# Designing a minibinder for a rubrerythrin domain

The target is a rubrerythrin diiron-binding domain-containing protein from Magnetococcaceae.

Target sequence: MNTVTAILKQALAHEAKGTAIYEKAAEITTHDDSRMLFLELAQMEDGHATQLIEQAAKSFKDINAAELKKFVDEEEGKPAPEAIVAEMADGEMRDVLNAALRFEKEAIDHYNNLLGAVESDDLKRLCQTLLKEEQGHVKQIERTLMSLDMPDEERPDL

Starting binder sequence: QKSLVLLMQLRRFGGNPWAVLDYFLDAIDFFSDKIREDLRRLESGDLSPGERERIRERIERHHMYIRFFQEEVRYAREAIRAQ

Co-folded model of the target and the binder:
């Protein structure tokens, strides 16, 4: 397995774990609004995995898209990581988003370390793309937490 | 398309993106008014240093909320244009 494929599989496994995390959150929450949002987030994570496979197949030689799609499907079938599920508690929106935020920040740390270790320009560009994608996920989560954290006495009245 | 806050507000407003846009614009106006009130308090002059610092912190926080809703306005307008 070449280095590009190894990095891609790590990224795809992370996206698949994100899907599993949000699907588990949808299963355990008792709030209908939260459940629908978590299912939408799961679909977005799975869509990011599909987009990554398509982009990689266009950008690098010797990428087997069918093998990568099979790998994603297998990873999505695995249970969400137990430590993250414990952090989600009863599936309340704040708890789920905080658990997801930690999960995404771990990927950012990983890609920063990998960016410092890889030597080829193509690998650096791939790591930078993956880093930017995960930073986007973090920003989305942080913005939502900011909305939830506004004190009630400071919320605009409709 | 990637704003969770937009999606949450769409659900609360029955899927109406124009109503969500109005809510975000009203939030900006609301916090703008609060900042103006706090600026007047700072100018009136009868505050302890501790009271002044708390008001300055609140102004900064309300500016942060305005920037937050300004970005959500962009998301809402993009969603409307994509229809």
């Amino acid at each position: 397995m070449n280095t590009v494929t190894a990095i891609l599989k790590q990224a795809l496994a992370h996206e698949a774990k994100g899907t599993a995390i949000y699907e588990k959150a949808a299963e355990i929450t008792t709030h209908d609004d939260s459940r629908m949002l978590f299912l939408e987030l799961a679909q977005m994570e799975d869509g990011h995995a599909t987009q990554l496979i398509e982009q990689a197949a266009k950008s690098f030689k010797d990428i087997n898209a069918a093998e990568l799609k099979k790998f994603v499907d297998e990873e999505e079938g695995k249970p969400a990581p137990e430590a993250i599920v414990a952090e989600m508690a009863d599936g309340e929106m704040r708890d789920v988003l905080n658990a997801a935020l930690r999960f995404e920040k771990e990927a950012i740390d990983h890609y920063n370390n990998l960016l410092g270790a890889v030597e080829s320009d193509d690998l650096k560009r791939l790591c930078q793309t993956l880093l930017k994608e995960e930073q986007g996920h973090v920003k989305q989560i942080e913005r939502t937490l900011m909305s939830l954290d506004m004190p009630d006495e400071e919320r605009p009245d409709l | 398309q990637k704003s969770l806050v937009l999606l949450m507000q769409l659900r609360r407003f029955g899927g109406n993106p124009w109503a969500v846009l109005d809510y975000f614009l009203d939030a900006i106006d609301f916090f703008s008014d609060k900042i103006r009130e706090d600026l007047r308090r700072l100018e009136s002059g009868d505050l302890s240093p501790g009271e002044r610092e708390r008001i300055r912190e609140r102004i900064e926080r309300h500016h942060m909320y305005i920037r937050f809703f300004q970005e959500e306005v962009r998301y809402a307008r993009e969603a409307i244009r994509a229809q």

All structures and outcomes here are computed predictions, and none rests on a binding measurement.

## Helix 1 and the target's nonpolar patch

What happens on changing the binder's leucine 4 to phenylalanine and arginine 58 to asparagine?

Prediction: The modelled interface improves, making this variant the template, the best design so far and the basis for further changes. Phe4 keeps the target's Leu41 and Gln140, trades Leu37 and Thr144 for Met44 and Ile141, and hydrogen-bonds to Gln140 through its backbone. A broad ring plausibly suits this greasy patch, although position 58 also changes, losing a marginal contact with the target's Glu154.

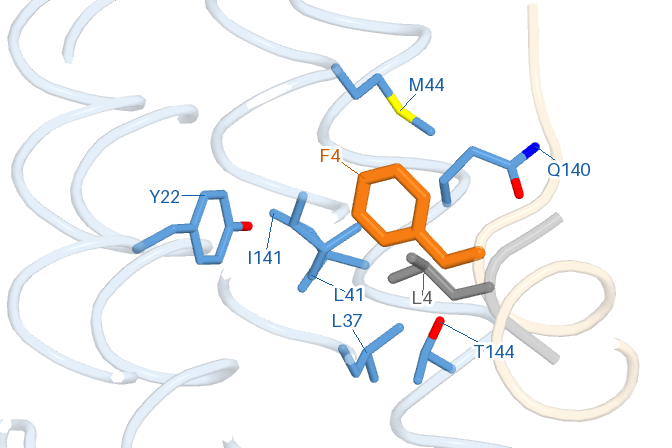
Leucine 4 to phenylalanine near the target's Leu41, Met44 and Ile141, with the old side chain gray, the new one orange and target residues blue. Dashes in these pictures mark polar contacts in a single prediction; only those that persist from model to model count as bonds in the text.

What about methionine 8 to leucine with arginine 11 to histidine?

Prediction: This variant ranks higher and becomes the template. Position 8 moves from the target's Leu37 and Thr144 to Asp33 and Met93, while the binder's Leu7 picks up Leu37. His11 rests against the target's Met36, as arginine did. The rearranged nonpolar packing may explain the gain.

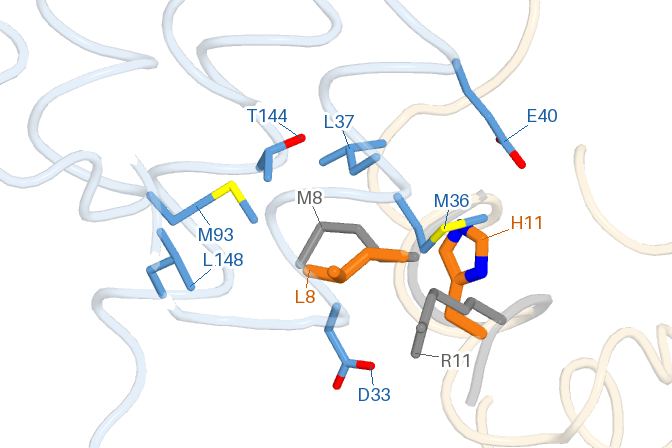
Methionine 8 to leucine and arginine 11 to histidine, beside the target's Asp33, Met36 and Met93.

How do phenylalanine 4 to leucine, alanine 27 to leucine and glutamate 71 to aspartate fare?

Prediction: Together they are predicted to destabilize the complex, so the template stays. Leu4 regains the target's Leu37 but gives up Met44 and Ile141. In helix 2, Leu27 loses alanine's contact with the target's Pro156. The shorter Asp71 keeps a salt bridge to the target's Arg143 but not Lys139. Any of these losses could matter.

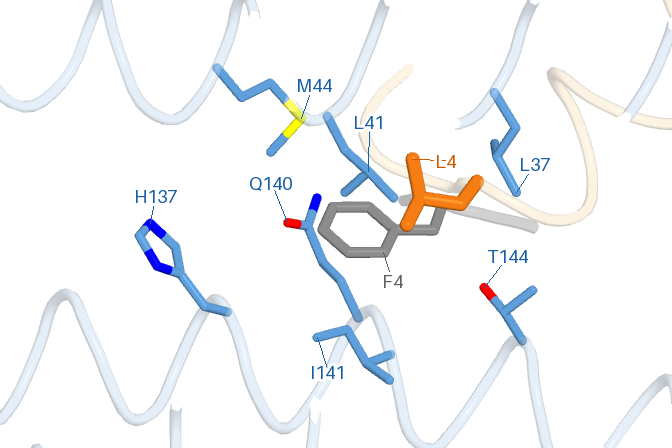
Phenylalanine 4 to leucine, among the target's Leu37, Leu41, Met44 and Ile141.

What follows from leucine 7 to valine, leucine 8 to glutamate and phenylalanine 31 to lysine?

Prediction: The variant is inferior by the score. Val7 touches more target residues, and Lys31 trades packing on the target's Pro156 for a salt bridge to Glu154. Glu8, however, loses the target's Asp33 and Met93. A carboxylate probably fits poorly at a partly nonpolar site beside an aspartate.

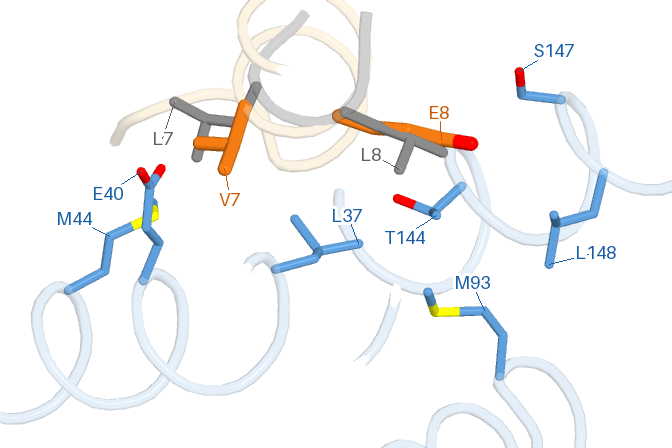
Leucine 7 to valine and leucine 8 to glutamate, near the target's Leu37, Glu40 and Met93.

## The aromatic side chains and the region around the target's Met150

What do glutamine 1 to asparagine and tyrosine 65 to leucine do?

Prediction: The modelled interface deteriorates. Neither residue at position 1 makes a lasting contact. Tyr65 spans the target's Met150 and Glu154, whereas Leu65 reaches only Met150, and the binder's Phe68 loses Met150. The tyrosine ring may help organize this cluster.

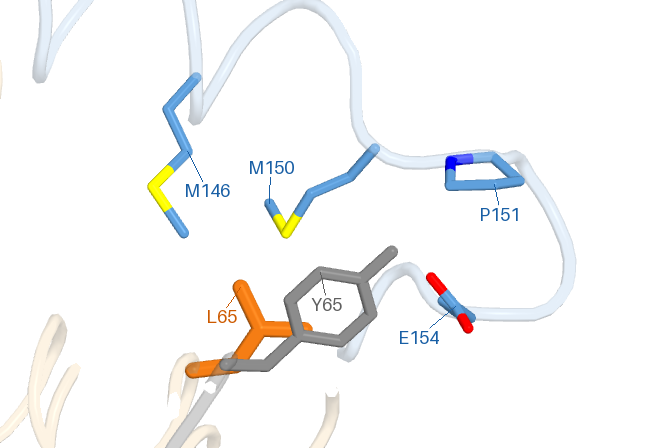
Tyrosine 65 to leucine, beside the target's Met150 and Glu154.

What if phenylalanine 30 and phenylalanine 68 both change to tyrosine?

Prediction: The variant ranks far lower. Tyr30 still lies against the target's Pro156, and Tyr68 keeps Arg143, Met146 and Met150, losing only Ser147. An added hydroxyl may be awkward to bury, but these small contact differences hardly explain so large a drop.

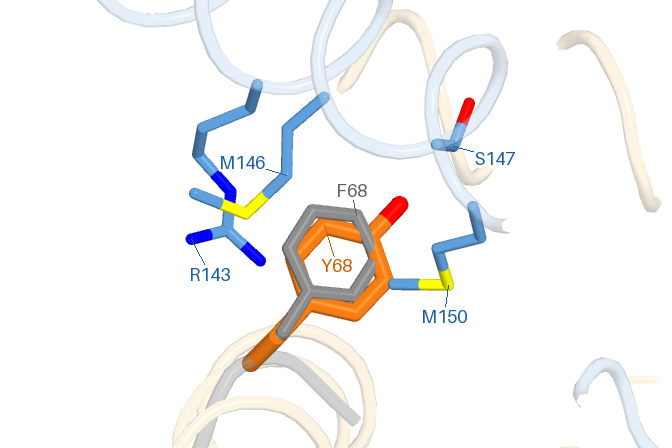
Phenylalanine 68 to tyrosine, among the target's Arg143, Met146, Ser147 and Met150.

What comes of phenylalanine 31 to serine, asparagine 58 to arginine and phenylalanine 69 to tyrosine?

Prediction: The combination is predicted to stabilize the complex and becomes the template. Ser31 gives up the target's Glu154 and Pro156, the restored Arg58 grazes Glu154, and Tyr69 keeps Met150. The binder's Phe30 gains the target's Arg155, and His62 gains Glu154. Removing a bulky ring may let these neighbours settle, though no change is tested alone.

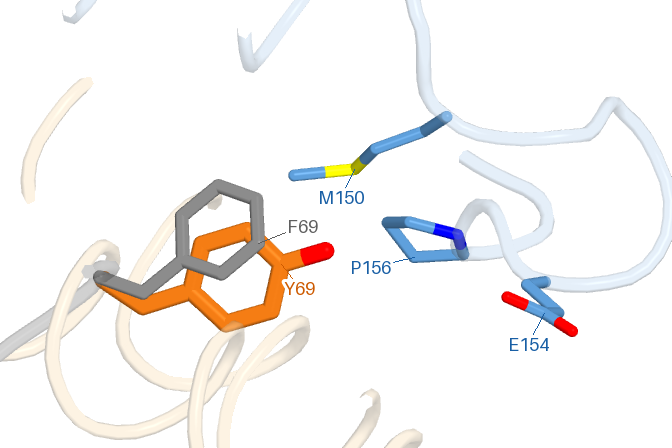
Phenylalanine 69 to tyrosine, near the target's Met150, Glu154 and Pro156.

What is the effect of phenylalanine 4 to serine, phenylalanine 68 to serine and glutamate 71 to aspartate?

Prediction: The modelled interface deteriorates sharply. The serines hydrogen-bond to the target's Thr144 and Arg143, but packing on Leu41, Met44, Ile141, Ser147 and Met150 disappears. Asp71 keeps both salt bridges this time. Small polar groups apparently cannot replace the surface that the two rings cover.

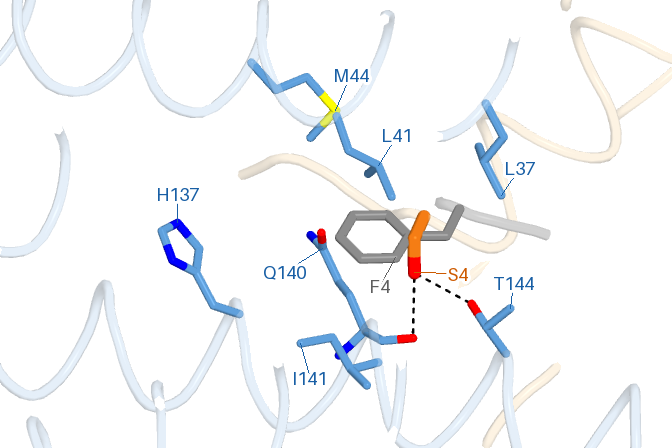
Phenylalanine 4 to serine, near the target's Leu41, Gln140 and Thr144.

## Helix 1 and the edges of the interface

How does the binder respond to histidine 11 to methionine and phenylalanine 13 to tryptophan?

Prediction: The variant is far inferior by the score, and its pose shifts. His11 lies against the target's Asp33 and Met36, while Met11 merely brushes Glu40. The binder's Phe4 also loses the target's Leu41 and Gln140. Histidine may help position helix 1, though Trp13, with no lasting target contact, could disturb the binder itself.

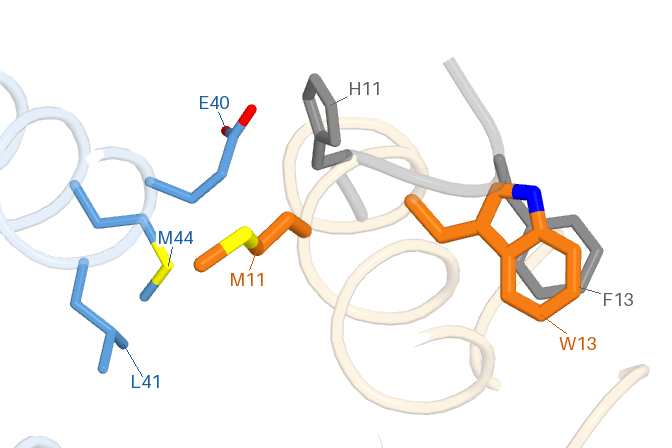
Histidine 11 to methionine and phenylalanine 13 to tryptophan near the target's Glu40, Leu41 and Met44, with the old binder laid onto the new pose.

What about lysine 2 to glutamine, glutamine 9 to alanine and alanine 79 to tyrosine?

Prediction: This variant ranks higher and is the new template. Position 2 only grazes the target's Gln140 before and after, and positions 9 and 79 hold no steady contact. The effect seems indirect: the binder's Phe13 gains the target's Leu158, and Tyr23 hydrogen-bonds to the backbone of Pro156, although Tyr65 loses Met146.

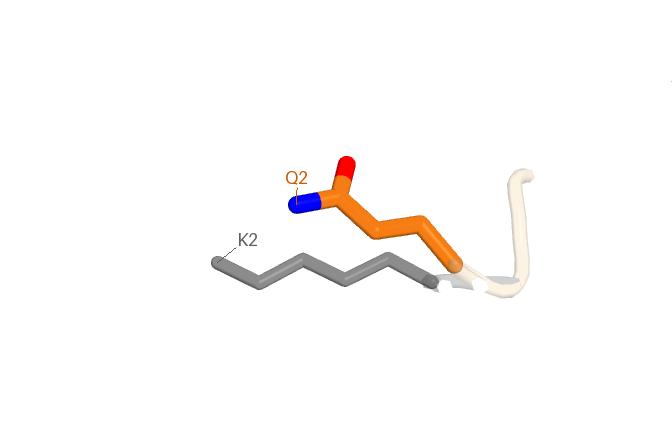
Lysine 2 to glutamine, with no target residue close enough to be drawn.

How do phenylalanine 4 to tyrosine, leucine 8 to serine and tyrosine 23 to isoleucine compare with the template?

Prediction: They are predicted to destabilize the complex. Tyr4 loses the target's Met44, and Ser8 keeps Leu37 but not Asp33 or Met93. Ile23, lacking a hydroxyl, cannot hydrogen-bond to the target's Pro156 and touches only Leu158. The thinner packing at all three sites may add up.

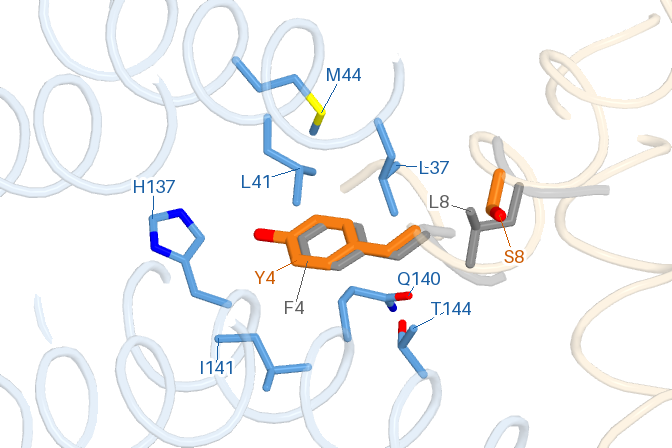
Phenylalanine 4 to tyrosine and leucine 8 to serine, near the target's Leu37, Leu41 and Met44.

What if alanine 9 to glutamine, histidine 11 to arginine and tyrosine 79 to alanine restore the starting residues?

Prediction: The variant ranks much lower. Arg11 keeps the target's Met36 but loses Asp33, despite their opposite charges. Positions 9 and 79 still make no steady contact, yet the binder's Phe13 loses the target's Leu158 and Tyr23 its hydrogen bond. Both contacts arrived with Ala9 and Tyr79, which may support them indirectly.

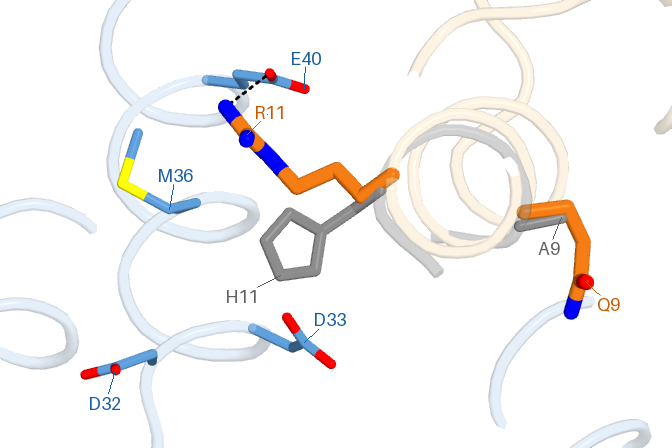
Histidine 11 to arginine and alanine 9 to glutamine, near the target's Asp33 and Met36.

## Helix 3 and the target's charged residues

What results from phenylalanine 13 to leucine, aspartate 26 to serine and glutamate 71 to tryptophan?

Prediction: The rank is essentially unchanged, and the template stays. Leu13 still meets the target's Leu158, and position 26 still only skims Pro156. Trp71 loses the salt bridge to the target's Lys139 and hardly reaches Arg143. That bridge seems dispensable, unless the other changes compensate.

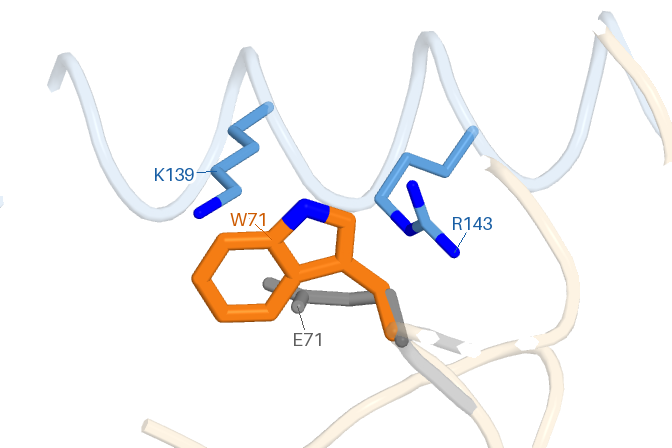
Glutamate 71 to tryptophan, beside the target's Lys139 and Arg143.

And leucine 8 to tyrosine with glutamate 71 to tryptophan?

Prediction: The modelled interface deteriorates greatly. Trp71 loses the same bridge, while Tyr8 keeps the target's Asp33, Leu37 and Met93. The binder's Leu7 loses the target's Leu37, and Tyr23 its hydrogen bond. Since the previous variant tolerates Trp71, crowding by Tyr8 is the likelier cause.

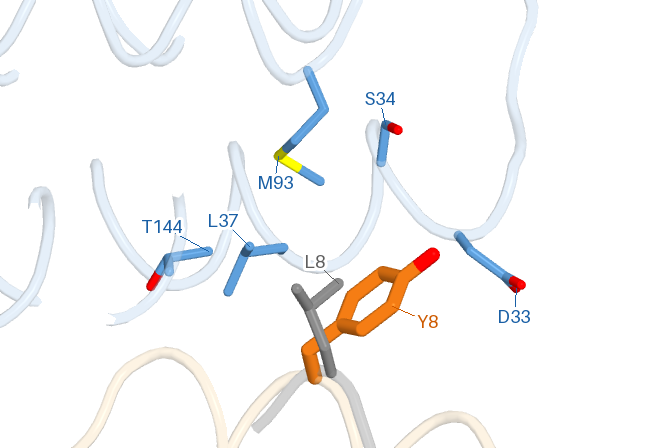
Leucine 8 to tyrosine, among the target's Asp33, Leu37 and Met93.

What do serine 31 to alanine, tyrosine 65 to glutamate and glutamate 72 to glutamine produce?

Prediction: The variant is much inferior by the score and has no reliable pose, so its contacts are unknown. In the template, Ser31 skims the target's Glu154, Tyr65 hydrogen-bonds to it, and Glu72 pairs with Arg143. Glu65 might repel Glu154, and neutral Gln72 cannot form a salt bridge.

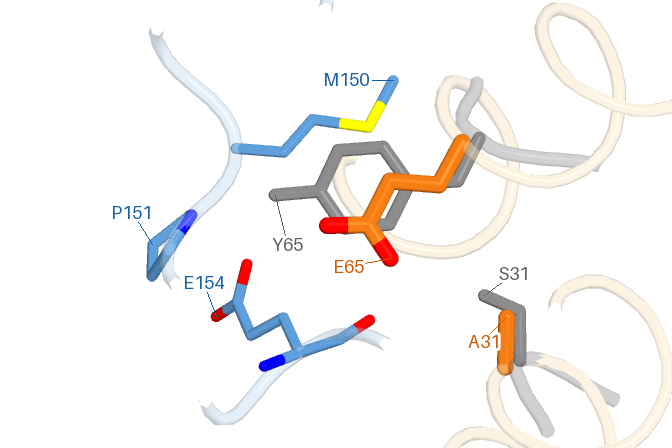
Tyrosine 65 to glutamate and serine 31 to alanine near the target's Met150 and Glu154, with the variant laid onto the template's pose.

How about valine 5 to alanine, phenylalanine 68 to alanine and glutamate 72 to aspartate?

Prediction: This variant ranks lower. Position 5 exchanges the target's Thr144 for Arg143, and Asp72 preserves the salt bridge to Arg143. Ala68 loses the target's Ser147 and Met150 and the backbone hydrogen bond to Arg143. A methyl group probably leaves the ring's site underfilled.

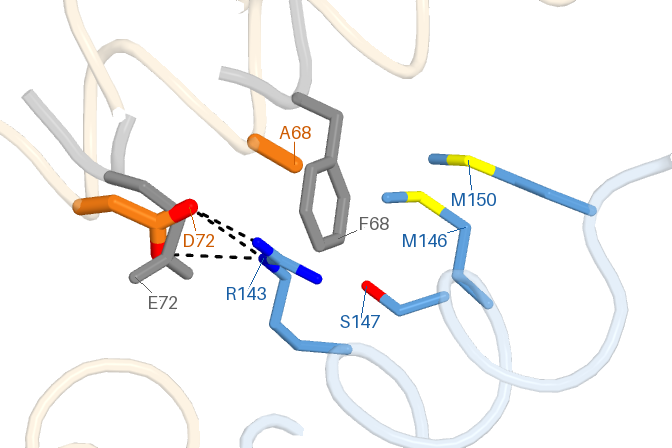
Phenylalanine 68 to alanine and glutamate 72 to aspartate, near the target's Arg143, Ser147 and Met150.

What happens with serine 3 to tyrosine and tyrosine 65 to arginine?

Prediction: The pair is predicted to destabilize the complex severely, and the binder adopts a different pose. Position 3 loses its faint contact with the target's Gln140. Arg65 leaves the target's Met150 and Glu154 for salt bridges to Glu23 and Asp46. Charge alone seems a poor substitute for the tyrosine ring.

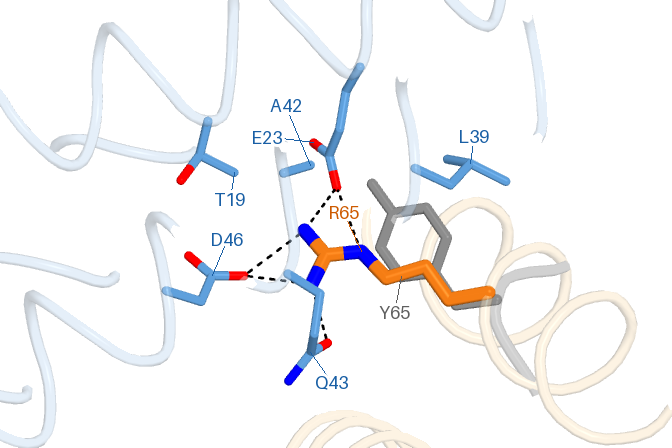
Tyrosine 65 to arginine near the target's Glu23, Gln43 and Asp46, with the old binder laid onto the new pose.

## What the target wants from a binder

The best design overall is the template that introduces Gln2, Ala9 and Tyr79, carrying forward Phe4, Leu8, His11, Ser31 and Tyr69. It ranks far higher than the start, and its interface is predicted with confidence.

Final binder sequence: QQSFVLLLALHRFGGNPWAVLDYFLDAIDFSSDKIREDLRRLESGDLSPGERERIRERIERHHMYIRFYQEEVRYAREYIRAQ

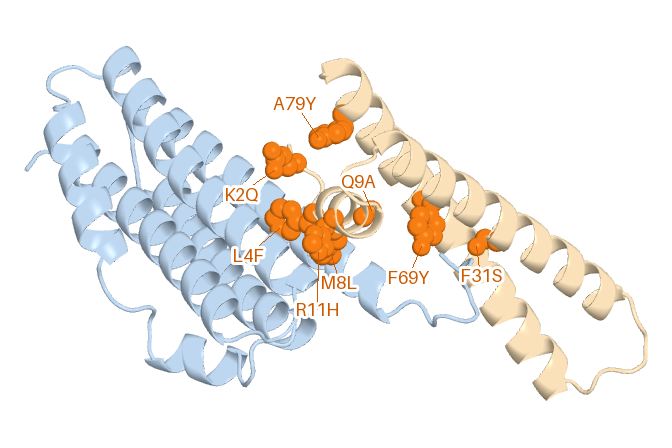
The whole final complex, with the target pale blue, the binder pale orange and side chains that differ from the start as orange spheres.

On helix 1, the predictions favor phenylalanine at position 4 against the target's Leu41, Met44 and Ile141, a medium-sized nonpolar leucine at 8 by Leu37 and Met93, and histidine at 11 by Asp33 and Met36. On helix 2, they favor Tyr23 and Phe30 against the target's Pro156, with a small residue tolerated at 31. On helix 3, they favor tyrosine at 65 for both packing on the target's Met150 and hydrogen bonding to Glu154, phenylalanine at 68 across Arg143 to Met150, and an acid at 72 facing Arg143.

Every variant combines changes, so these preferences are inferences. The predictions argue against shrinking or hydroxylating Phe4 and Phe68, placing a polar or bulky residue at 8, replacing His11, and exchanging Tyr65 for an aliphatic or charged side chain.